The target is a DUF3600 domain-containing protein from Bacillus.

Target sequence: MTLETYMRFNAKLSEAKDEMDSKEYEEFTKELKKLTNAKFAYGDSNGNIDYDQLLPAKKEELKKVVMELHPYFDKLNGHKSSKEVLTPKEYEQYMEALMSYQTVLVKTKSSGGITIEEVPEAYKERFIKAEQFMEYVNEKVQ

Starting binder: SRFRRELRNKLQYIMKNKGKKAFWKFAREVYNKIEDSDDDDSEDFLDEFFDLILEFFDVFLEDFLELFFSSS

Predicted structure:
């Protein structure tokens, strides 16, 4: 169902090109290209990245890319900037929650929309905590 | 450019007829070929390649979309 939440990404990427000045758009796509690079460099045969399997330096590199990208997507989604409404400590915690959530989805089912019962026992507490923090942030950025 | 158009047509064909796994395999092969090139122009081809891949962003970055949308 997460993919069924309509992600208007193609439309928003087109809108971003039209709505951002050329410098802002270049920076946005530069960060997006870092994600595509990571999927080719660290991804499995389906392009899925297992964040837990990455060496520490690569984990930090990927998290930094997500941290730089997230404000652009907050703006494209019509949300308040999570980077601005959260303290730096909270923003770091938010990125850890997002990466944990995505990692568990990859390990359980590559496309999201899982029940707690389907999550492997080793990841259940981590998944629940990540989900709770994401909801906290979601309420703040609405 | 003819390179970009021909590559786009191949990527679209593969995604439509062979699926996401074959799409990734082909895209990775193209990426590796450009990266392994001794050509000084390889950086320009990589830029063009990544610009093209962004056209498939909804398919390509599907697993990261949850990170950027609050639909969970």
């Amino acid at each position: 169902m997460t993919l069924e939440t309509y992600m208007r990404f193609n439309a928003k990427l087109s809108e971003a090109k039209d709505e951002m000045d050329s410098k802002e758009y270049e920076e946005f796509t530069k960060e997006l290209k870092k994600l595509t690079n990571a999927k080719f460099a660290y991804g499995d045969s389906n392009g899925n990245i297992d964040y837990d399997q990455l060496l520490p330096a690569k984990k930090e590199e990927l998290k930094k890319v997500v941290m730089e990208l997230h404000p652009y997507f907050d703006k494209l989604n019509g949300h308040k900037s999570s980077k601005e409404v959260l303290t730096p400590k909270e923003y770091e915690q938010y990125m850890e929650a997002l990466m944990s959530y995505q990692t568990v989805l990859v390990k359980t089912k590559s496309s999201g929309g899982i029940t707690i019962e389907e999550v492997p026992e080793a990841y259940k507490e981590r998944f629940i905590k990540a989900e709770q923090f994401m909801e906290y942030v979601n309420e703040k950025v609405q | 450019s003819r390179f970009r158009r021909e590559l786009r047509n191949k990527l679209q064909y593969i995604m439509k007829n062979k699926g996401k796994k074959a799409f990734w395999k082909f895209a990775r092969e193209v990426y590796n070929k450009i990266e392994d090139s001794d050509d000084d122009d390889s950086e320009d081809f990589l830029d063009e390649f990544f610009d093209l891949i962004l056209e498939f962003f909804d398919v390509f970055l599907e697993d990261f979309l949850e990170l950027f949308f609050s639909s969970s």

Every structure and outcome here was computed, so take them as likely but untested predictions.

## L54Q + D63E

We began with L54→Q + D63→E. The binder's L54 lay against target T29, L32 and K33, while its D63 made a salt bridge with target K39 and a hydrogen bond to Q102. This mutant came out behind in the prediction. The model could not place it reliably, so there were no new contacts to read. Losing a greasy side chain could have hurt, as could lengthening the acid.

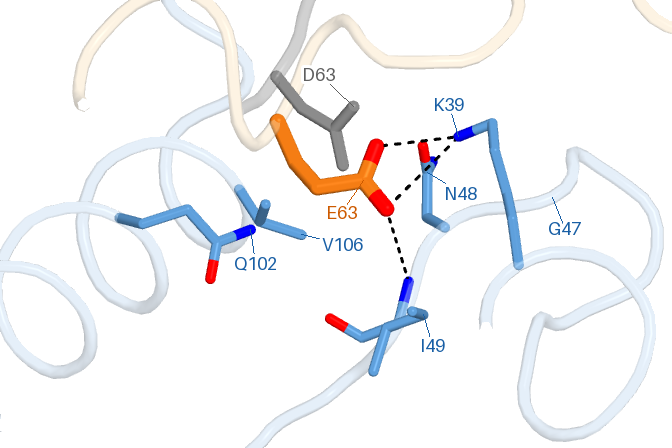
D63→E near target K39, Q102 and V106, with the old side chain gray, the new one orange and target residues blue. The close-ups each come from a single predicted structure, whose polar contacts are dashed; some don't hold up in repeat predictions, and the text doesn't count them.

## L65F + F69Y

Next came L65→F + F69→Y, at two binder positions that both touched target F9. Predicted affinity was essentially unchanged, and we kept the starting design. The new F65 reached target M1 and Y6 as well as F9, while Y69 moved over to T5. There seemed to be room for these rings, but no net reward.

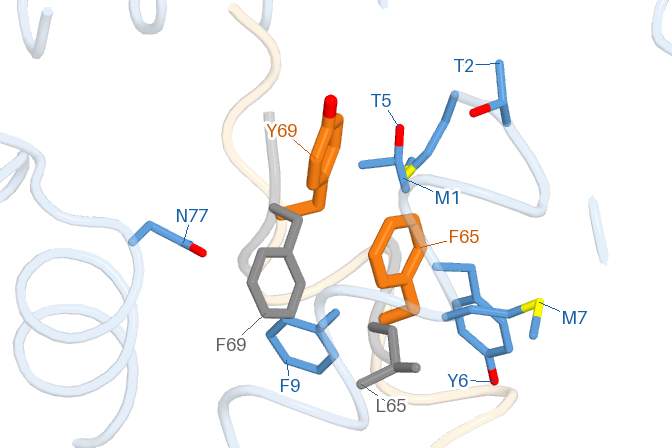
L65→F + F69→Y beside target M1, T5, Y6 and F9.

## R28D + F57L

Now consider R28→D + F57→L. The binder's R28 rested on target F40 and hydrogen-bonded to the backbone of F40 and D44; its F57 touched target F9 and L32. Predicted affinity fell sharply, and no dependable pose emerged. Aspartate cannot donate arginine's hydrogen bonds and might be repelled by target D44, although the leucine may have shared the blame.

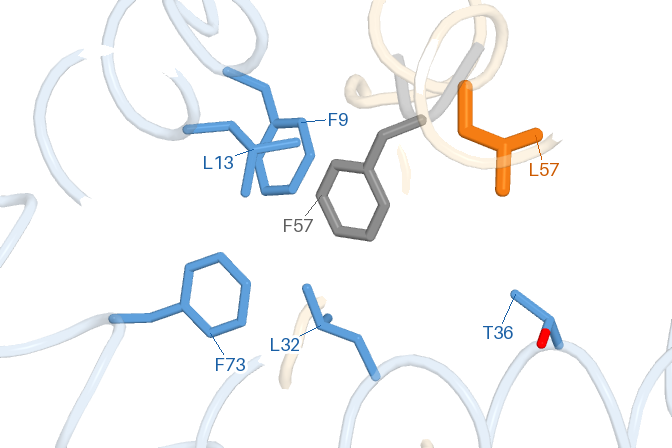
F57→L, overlaid on the earlier design's pose, near target F9, L13 and L32.

## D63A + S71N

With D63→A + S71→N, we changed the binder's link to target K39 and Q102, along with a tail serine that had no lasting partner. The mutant finished behind the starting design in the prediction, with its placement uncertain. Alanine can make neither of aspartate's polar bonds, so that swap was the likelier cause.

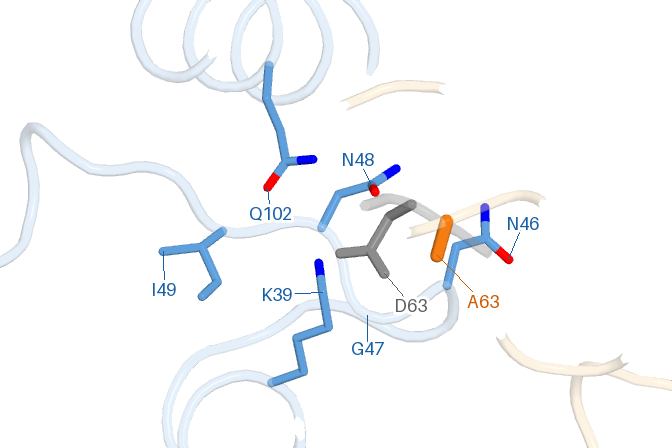
D63→A near target K39, I49 and Q102.

## W24Y + F64W

W24→Y + F64→W exchanged two aromatics. The binder's W24 touched target K39, F40, N46 and G47 and hydrogen-bonded to the N46 backbone; its F64 met target L35, K39 and I49. Predicted affinity increased, making this the best design so far.

Y24 held on to N46 alone. W64 kept L35 and reached target L62, V66, M99 and Q102, and the binder's D47 gained a salt bridge to target K33. The larger ring plausibly filled a mostly hydrophobic pocket better, though neither swap was tried by itself.

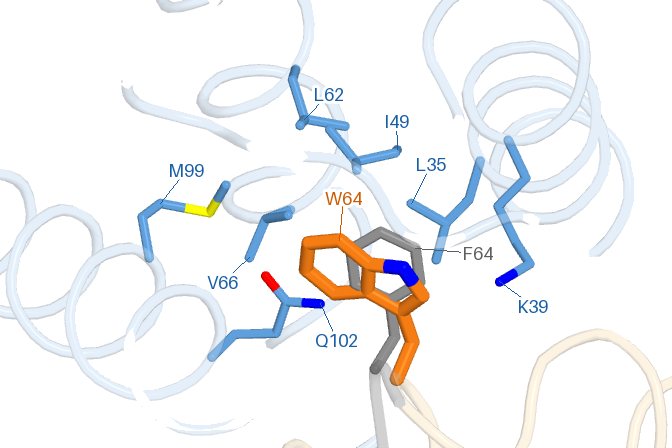
F64→W among target L35, L62, V66, M99 and Q102.

## F60V + L67V

On that background we tried F60→V + L67→V. The binder's F60 lay across target T36, K39 and F40, and its L67 across L98, Y101 and Q102. The mutant came out ahead in the prediction, and both valines were carried forward.

V60 touched K39 and made a backbone hydrogen bond with it, while V67 retained L98 and Q102. The contacts, mostly reduced, did not explain the gain. Perhaps less bulk let the helix settle more comfortably.

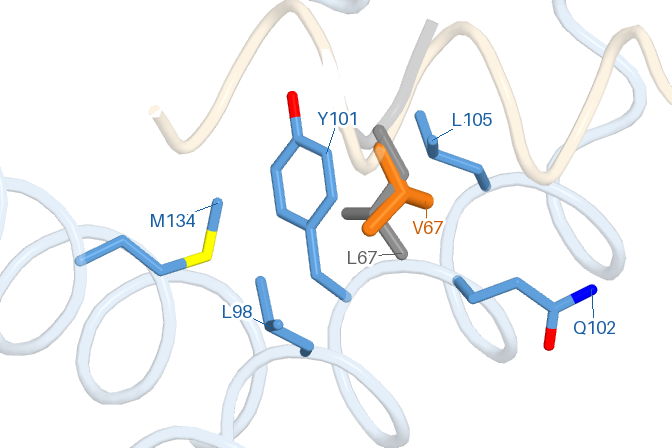
L67→V beside target L98, Y101 and Q102.

## D58P + F69Q

Then came D58→P + F69→Q. The binder's D58 touched and hydrogen-bonded to target Y6, and its F69 now sat among target F9, K12, F73 and N77. Predicted affinity decreased relative to the best design so far.

P58 touched target M1, Y6, F9 and N10, but proline tends to distort a helix. Q69 traded the ring's contacts for a hydrogen bond to target R8. Either change could have accounted for the loss.

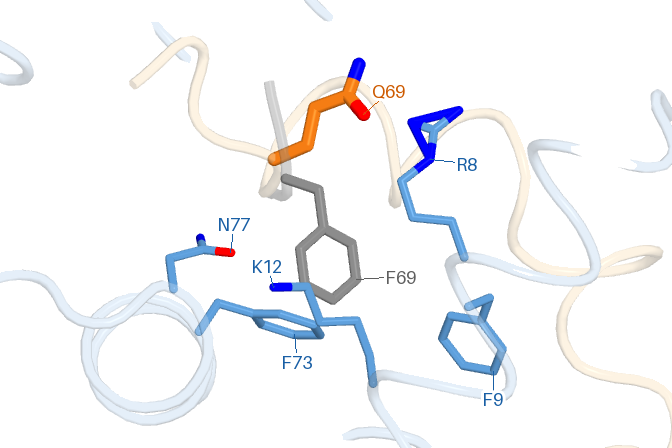
F69→Q near target R8, F9, K12, F73 and N77.

## Y24D + L65S

In Y24→D + L65→S, the outgoing binder tyrosine lay against target K39, N46 and G47, and the leucine against target F9 and F73. The prediction put this mutant behind. D24 only grazed N46, and S65 had no consistent partner. Small polar side chains probably left bare the surfaces that the larger ones had covered.

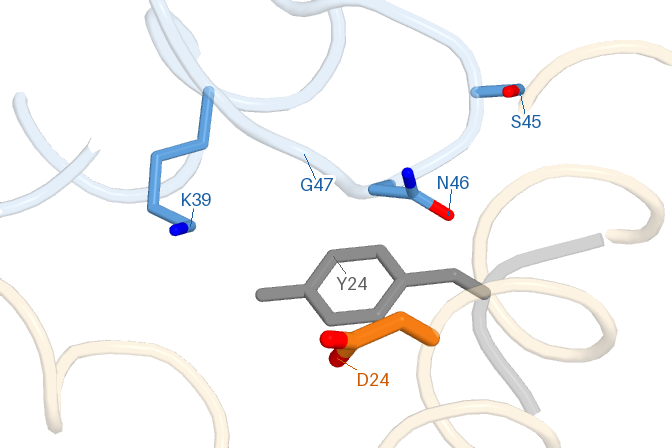
Y24→D beside target K39, S45, N46 and G47.

## W64L + F69L

What about leucines, with W64→L + F69→L? The binder's W64 occupied the pocket of target L35, L62, V66, M99 and Q102, while its F69 met F9, K12, F73 and N77. The mutant came out far behind in the prediction.

On the target, L64 reached only L35, and the binder's L69 only F9 and F73. Being hydrophobic was apparently not enough: at one or both sites, size and shape seemed to matter too.

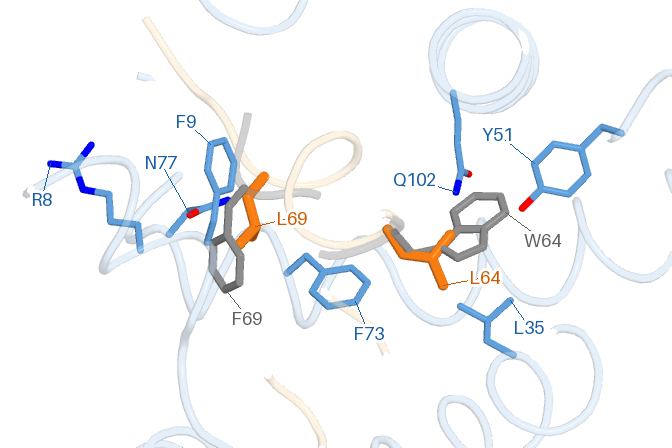
W64→L + F69→L near target F9, L35, F73 and Q102.

## F50L + F68L

F50→L + F68→L replaced another pair of rings. The binder's F50 touched target K33, T36, N37 and F40. Its F68 touched target V66, L69, H70 and F73, with a backbone hydrogen bond to N77. Predicted affinity rose, and this became the best design so far.

L50 gave up F40, and L68 kept just F73 and the backbone bond. Meanwhile, the binder's Y31 regained a hydrogen bond to target N37 that had vanished when the valines came in. Trimming a ring may have let neighboring residues fit better.

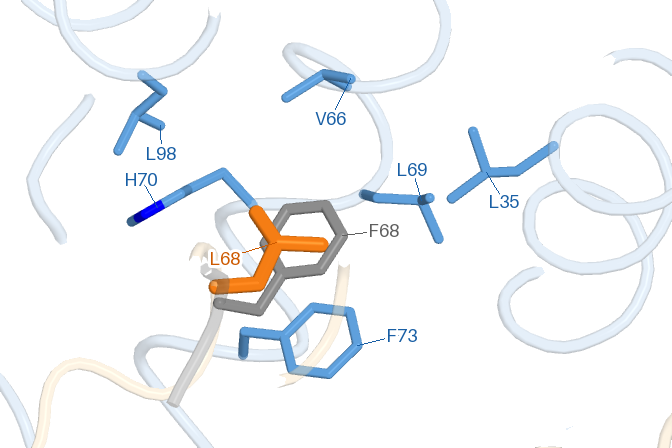
F68→L near target V66, L69, H70 and F73.

## F57I + S72Q

We moved on to F57→I + S72→Q. The binder's F57 by then rested on target F9 and L13, and its terminal S72 had no regular contact. This mutant came out ahead in the prediction, so both swaps stayed.

I57 lay between target F9 and L32, while Q72 merely brushed R8. The binder's E62 and L65 also engaged target M1. Isoleucine's compact, branched shape may have suited this spot, though it could not be credited alone.

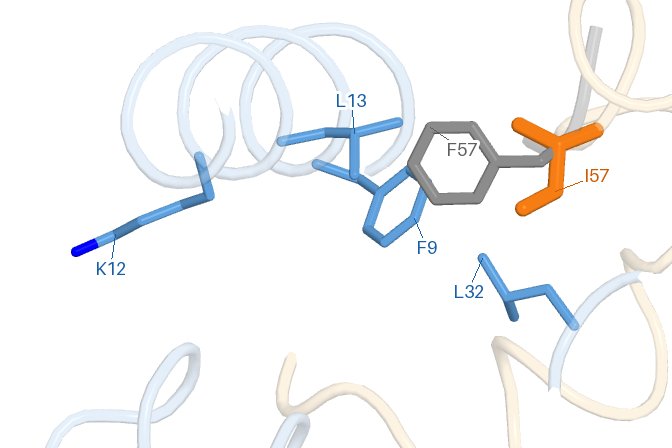
F57→I among target F9, L13 and L32.

## L61F + L68F

For L61→F + L68→F, the binder's L61 started against target L35 and K39, and its L68 against F73, with the backbone bond to N77. Predicted affinity went down.

F61 shifted to target L32 and L35, and F68 spread over L35, V66, L69, H70 and F73. But the binder's W64 lost target L62, and its L65 lost F73. The added bulk may have crowded these neighbors, so touching more did not mean fitting better.

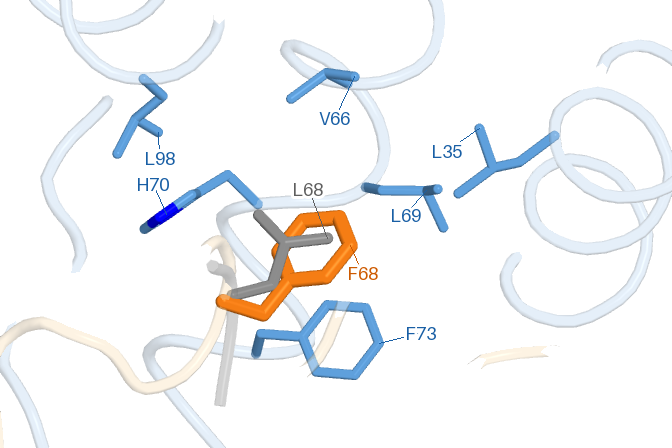
L68→F near target L35, V66, L69, H70 and F73.

## L50Y + L61V

Next was L50→Y + L61→V. The binder's L50 sat against target K33, T36 and N37, and its L61 against L35 and K39. Here predicted affinity dropped steeply.

Y50 hydrogen-bonded to N37 but left T36, and V61 touched only target F9. The salt bridge from binder D47 to target K33 also disappeared. Valine was probably too short to do leucine's job, and the tyrosine hydroxyl may have disturbed the local fit.

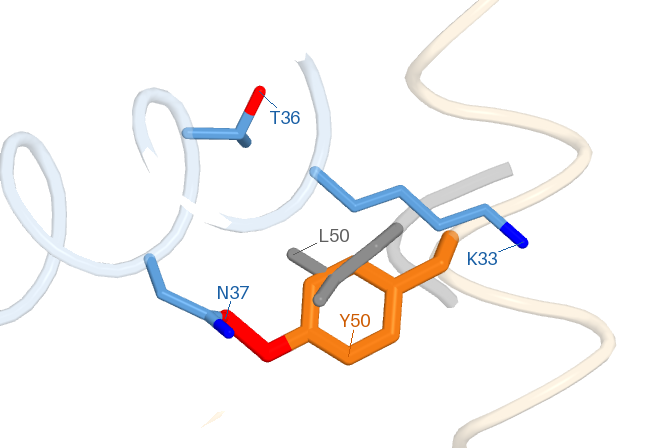
L50→Y beside target K33, T36 and N37.

## R28Q + D63P

R28→Q + D63→P revisited two charged binder residues. R28 lay on target F40 and hydrogen-bonded to the backbone of G43 and D44, while D63 paired with K39 and Q102. The mutant trailed the best design so far in the prediction.

Q28 still touched F40 and bonded to its backbone, but no longer reached the target's loop. P63 touched only target V106. Lost polar bonds were a likely cause, perhaps with helix strain from the proline.

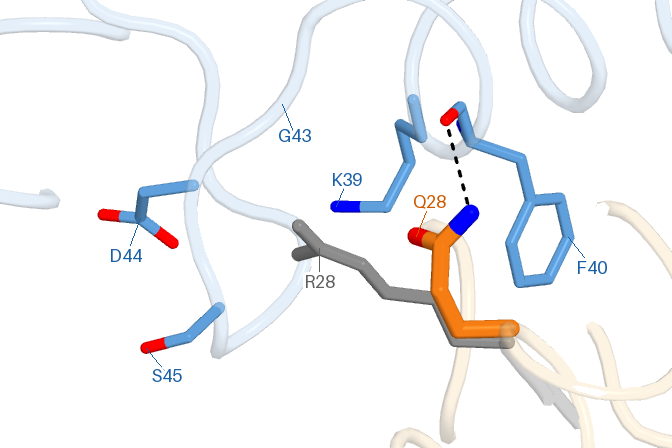
R28→Q near target F40, G43 and D44.

## R28P + F69I

In R28→P + F69→I, the binder's arginine again began with its bonds to target G43 and D44, and its phenylalanine with contacts to R8, F9, K12 and F73. The result was a large decrease in predicted affinity.

P28 kept F40 but made no hydrogen bonds to the target, while I69 lost only R8. That pointed toward the proline, which could also have bent its helix, without clearing the isoleucine.

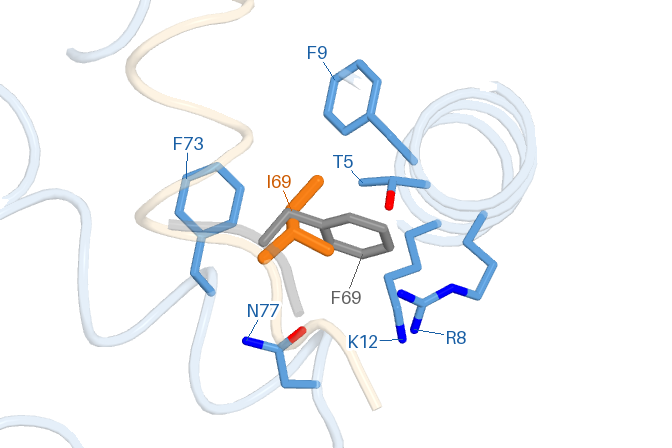
F69→I among target R8, F9, K12 and F73.

## F49M + L50F

We then tried F49→M + L50→F. The binder's F49 touched target F40, and its L50 touched K33, T36 and N37. The mutant came out about level in the prediction and was not kept.

M49 maintained the F40 contact, and F50 added one of its own. Position 50 thus seemed to tolerate either leucine or phenylalanine, hinting that the earlier gain from F50→L + F68→L owed more to position 68.

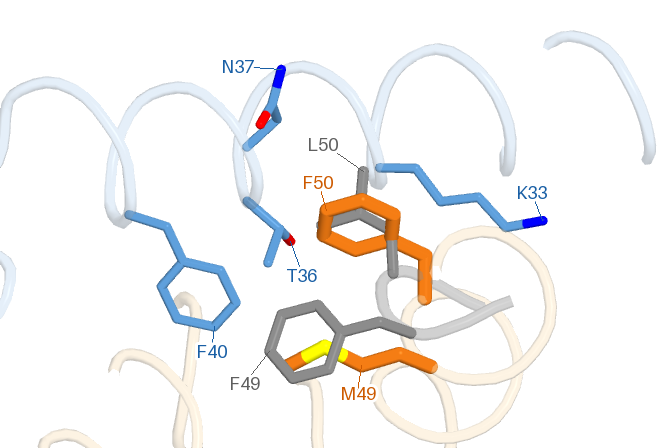
F49→M + L50→F beside target K33, T36, N37 and F40.

## Y24N + Y31L

Y24→N + Y31→L changed two binder tyrosines. Y24 covered target F40, N46 and G47, while Y31 lay against N37, F40 and A41 and hydrogen-bonded to N37. The prediction placed this mutant far behind.

N24 kept F40 and bonded to the N46 backbone, but L31 retained only F40. The binder's F49 and I53 both lost F40, suggesting that the tyrosines had helped organize the cluster around that target ring.

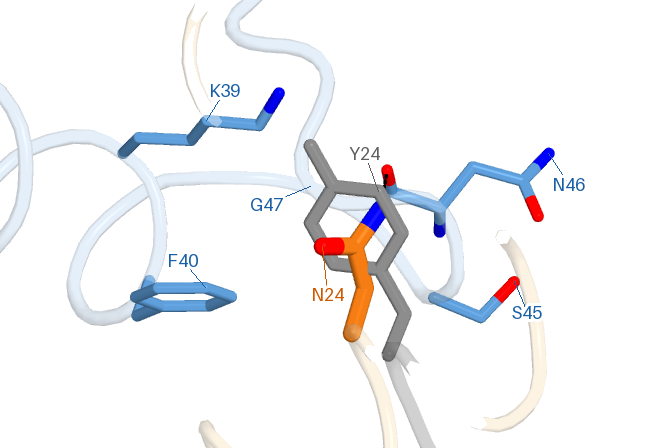
Y24→N near target F40, N46 and G47.

## L50Y + L54D

With L50→Y + L54→D, we replaced the binder leucines that together covered target T29, L32, K33, T36 and N37. Predicted affinity decreased greatly.

Y50 slid toward target N37 and F40, D54 scarcely reached K33 and T36, and the binder's Y31 lost its bond to N37. Even with a lysine nearby, aspartate was probably a poor substitute for nonpolar contact. Tyrosine at 50 had also appeared in an earlier large loss, so it remained suspect.

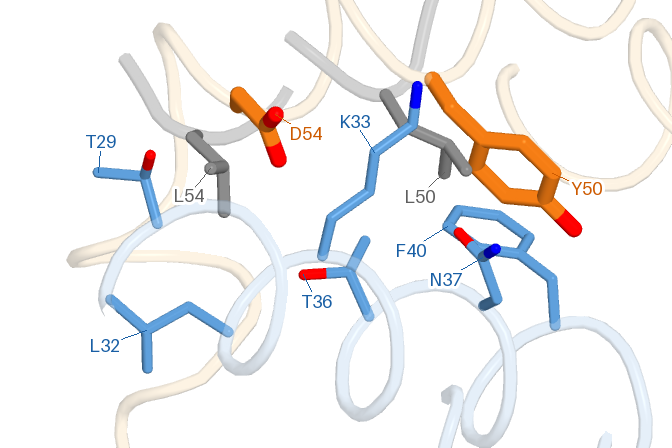
L50→Y + L54→D along target T29, L32, K33, T36, N37 and F40.

## L50I + E66Q

In L50→I + E66→Q, the binder's leucine began against target K33, T36 and N37, and its glutamate against L105. The mutant came out behind in the prediction.

I50 exchanged N37 for F40, while Q66 moved to target F9 and S111, hydrogen-bonding to the S111 backbone. Branching close to the backbone may have fitted position 50 less well, but the contacts gave no clear explanation.

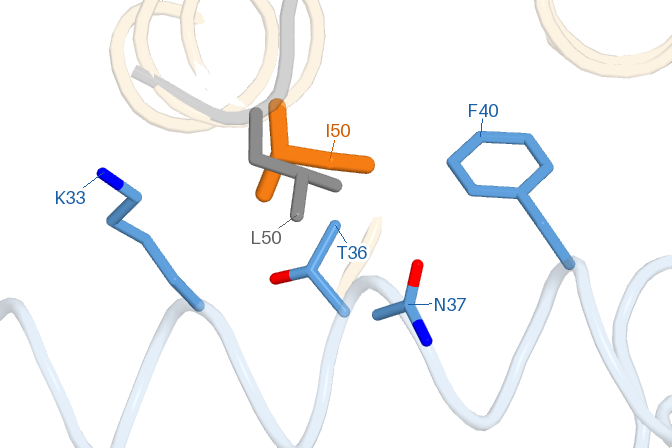
L50→I beside target K33, T36, N37 and F40.

## What the target wants

The best design overall carried W24→Y + F50→L + F57→I + F60→V + F64→W + L67→V + F68→L + S72→Q. It came out far ahead of the start in the prediction, with a confidently modelled interface.

Final binder: SRFRRELRNKLQYIMKNKGKKAFYKFAREVYNKIEDSDDDDSEDFLDEFLDLILEFIDVVLEDWLEVLFSSQ

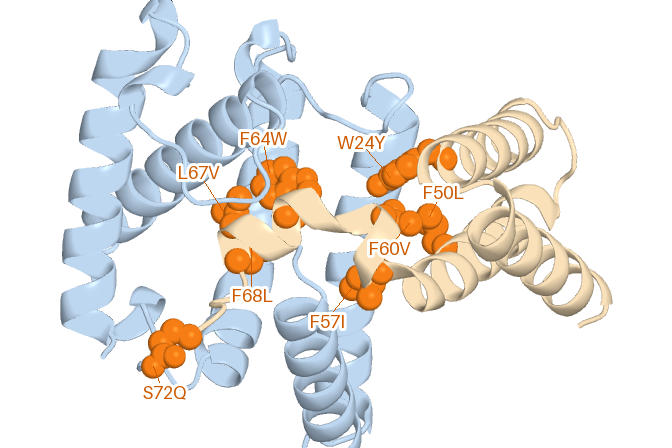
The whole final complex, with the target pale blue, the binder pale orange and side chains that differ from the start as orange spheres.

Because the swaps came in pairs, the lessons for individual positions remain inferences. The predictions favored a hydrophobic face on the binder's third helix: leucine at 54 and 61 and isoleucine at 57 along target L32 and L35, and leucine or phenylalanine at 50 beside T36. They favored large rings in particular places, with tryptophan at 64 in the pocket of target L35, L62, V66 and M99, and an aromatic at 69 near F9, supported by a hydrophobic residue at 65. At binder positions 60, 67 and 68, smaller aliphatic side chains did well.

Around target F40, the predictions favored binder tyrosines at 24 and 31, and arginine at 28 to reach the backbone of the target's loop. They also favored aspartate at 63 for target K39 and Q102, while binder D47 and D51 paired with target K33.

The binder changes to avoid, on these predictions, were prolines within the helices, small or polar replacements at 24, 54 and 65, tyrosine at 50, leucine at 64, and extra bulk at 61 and 68 together.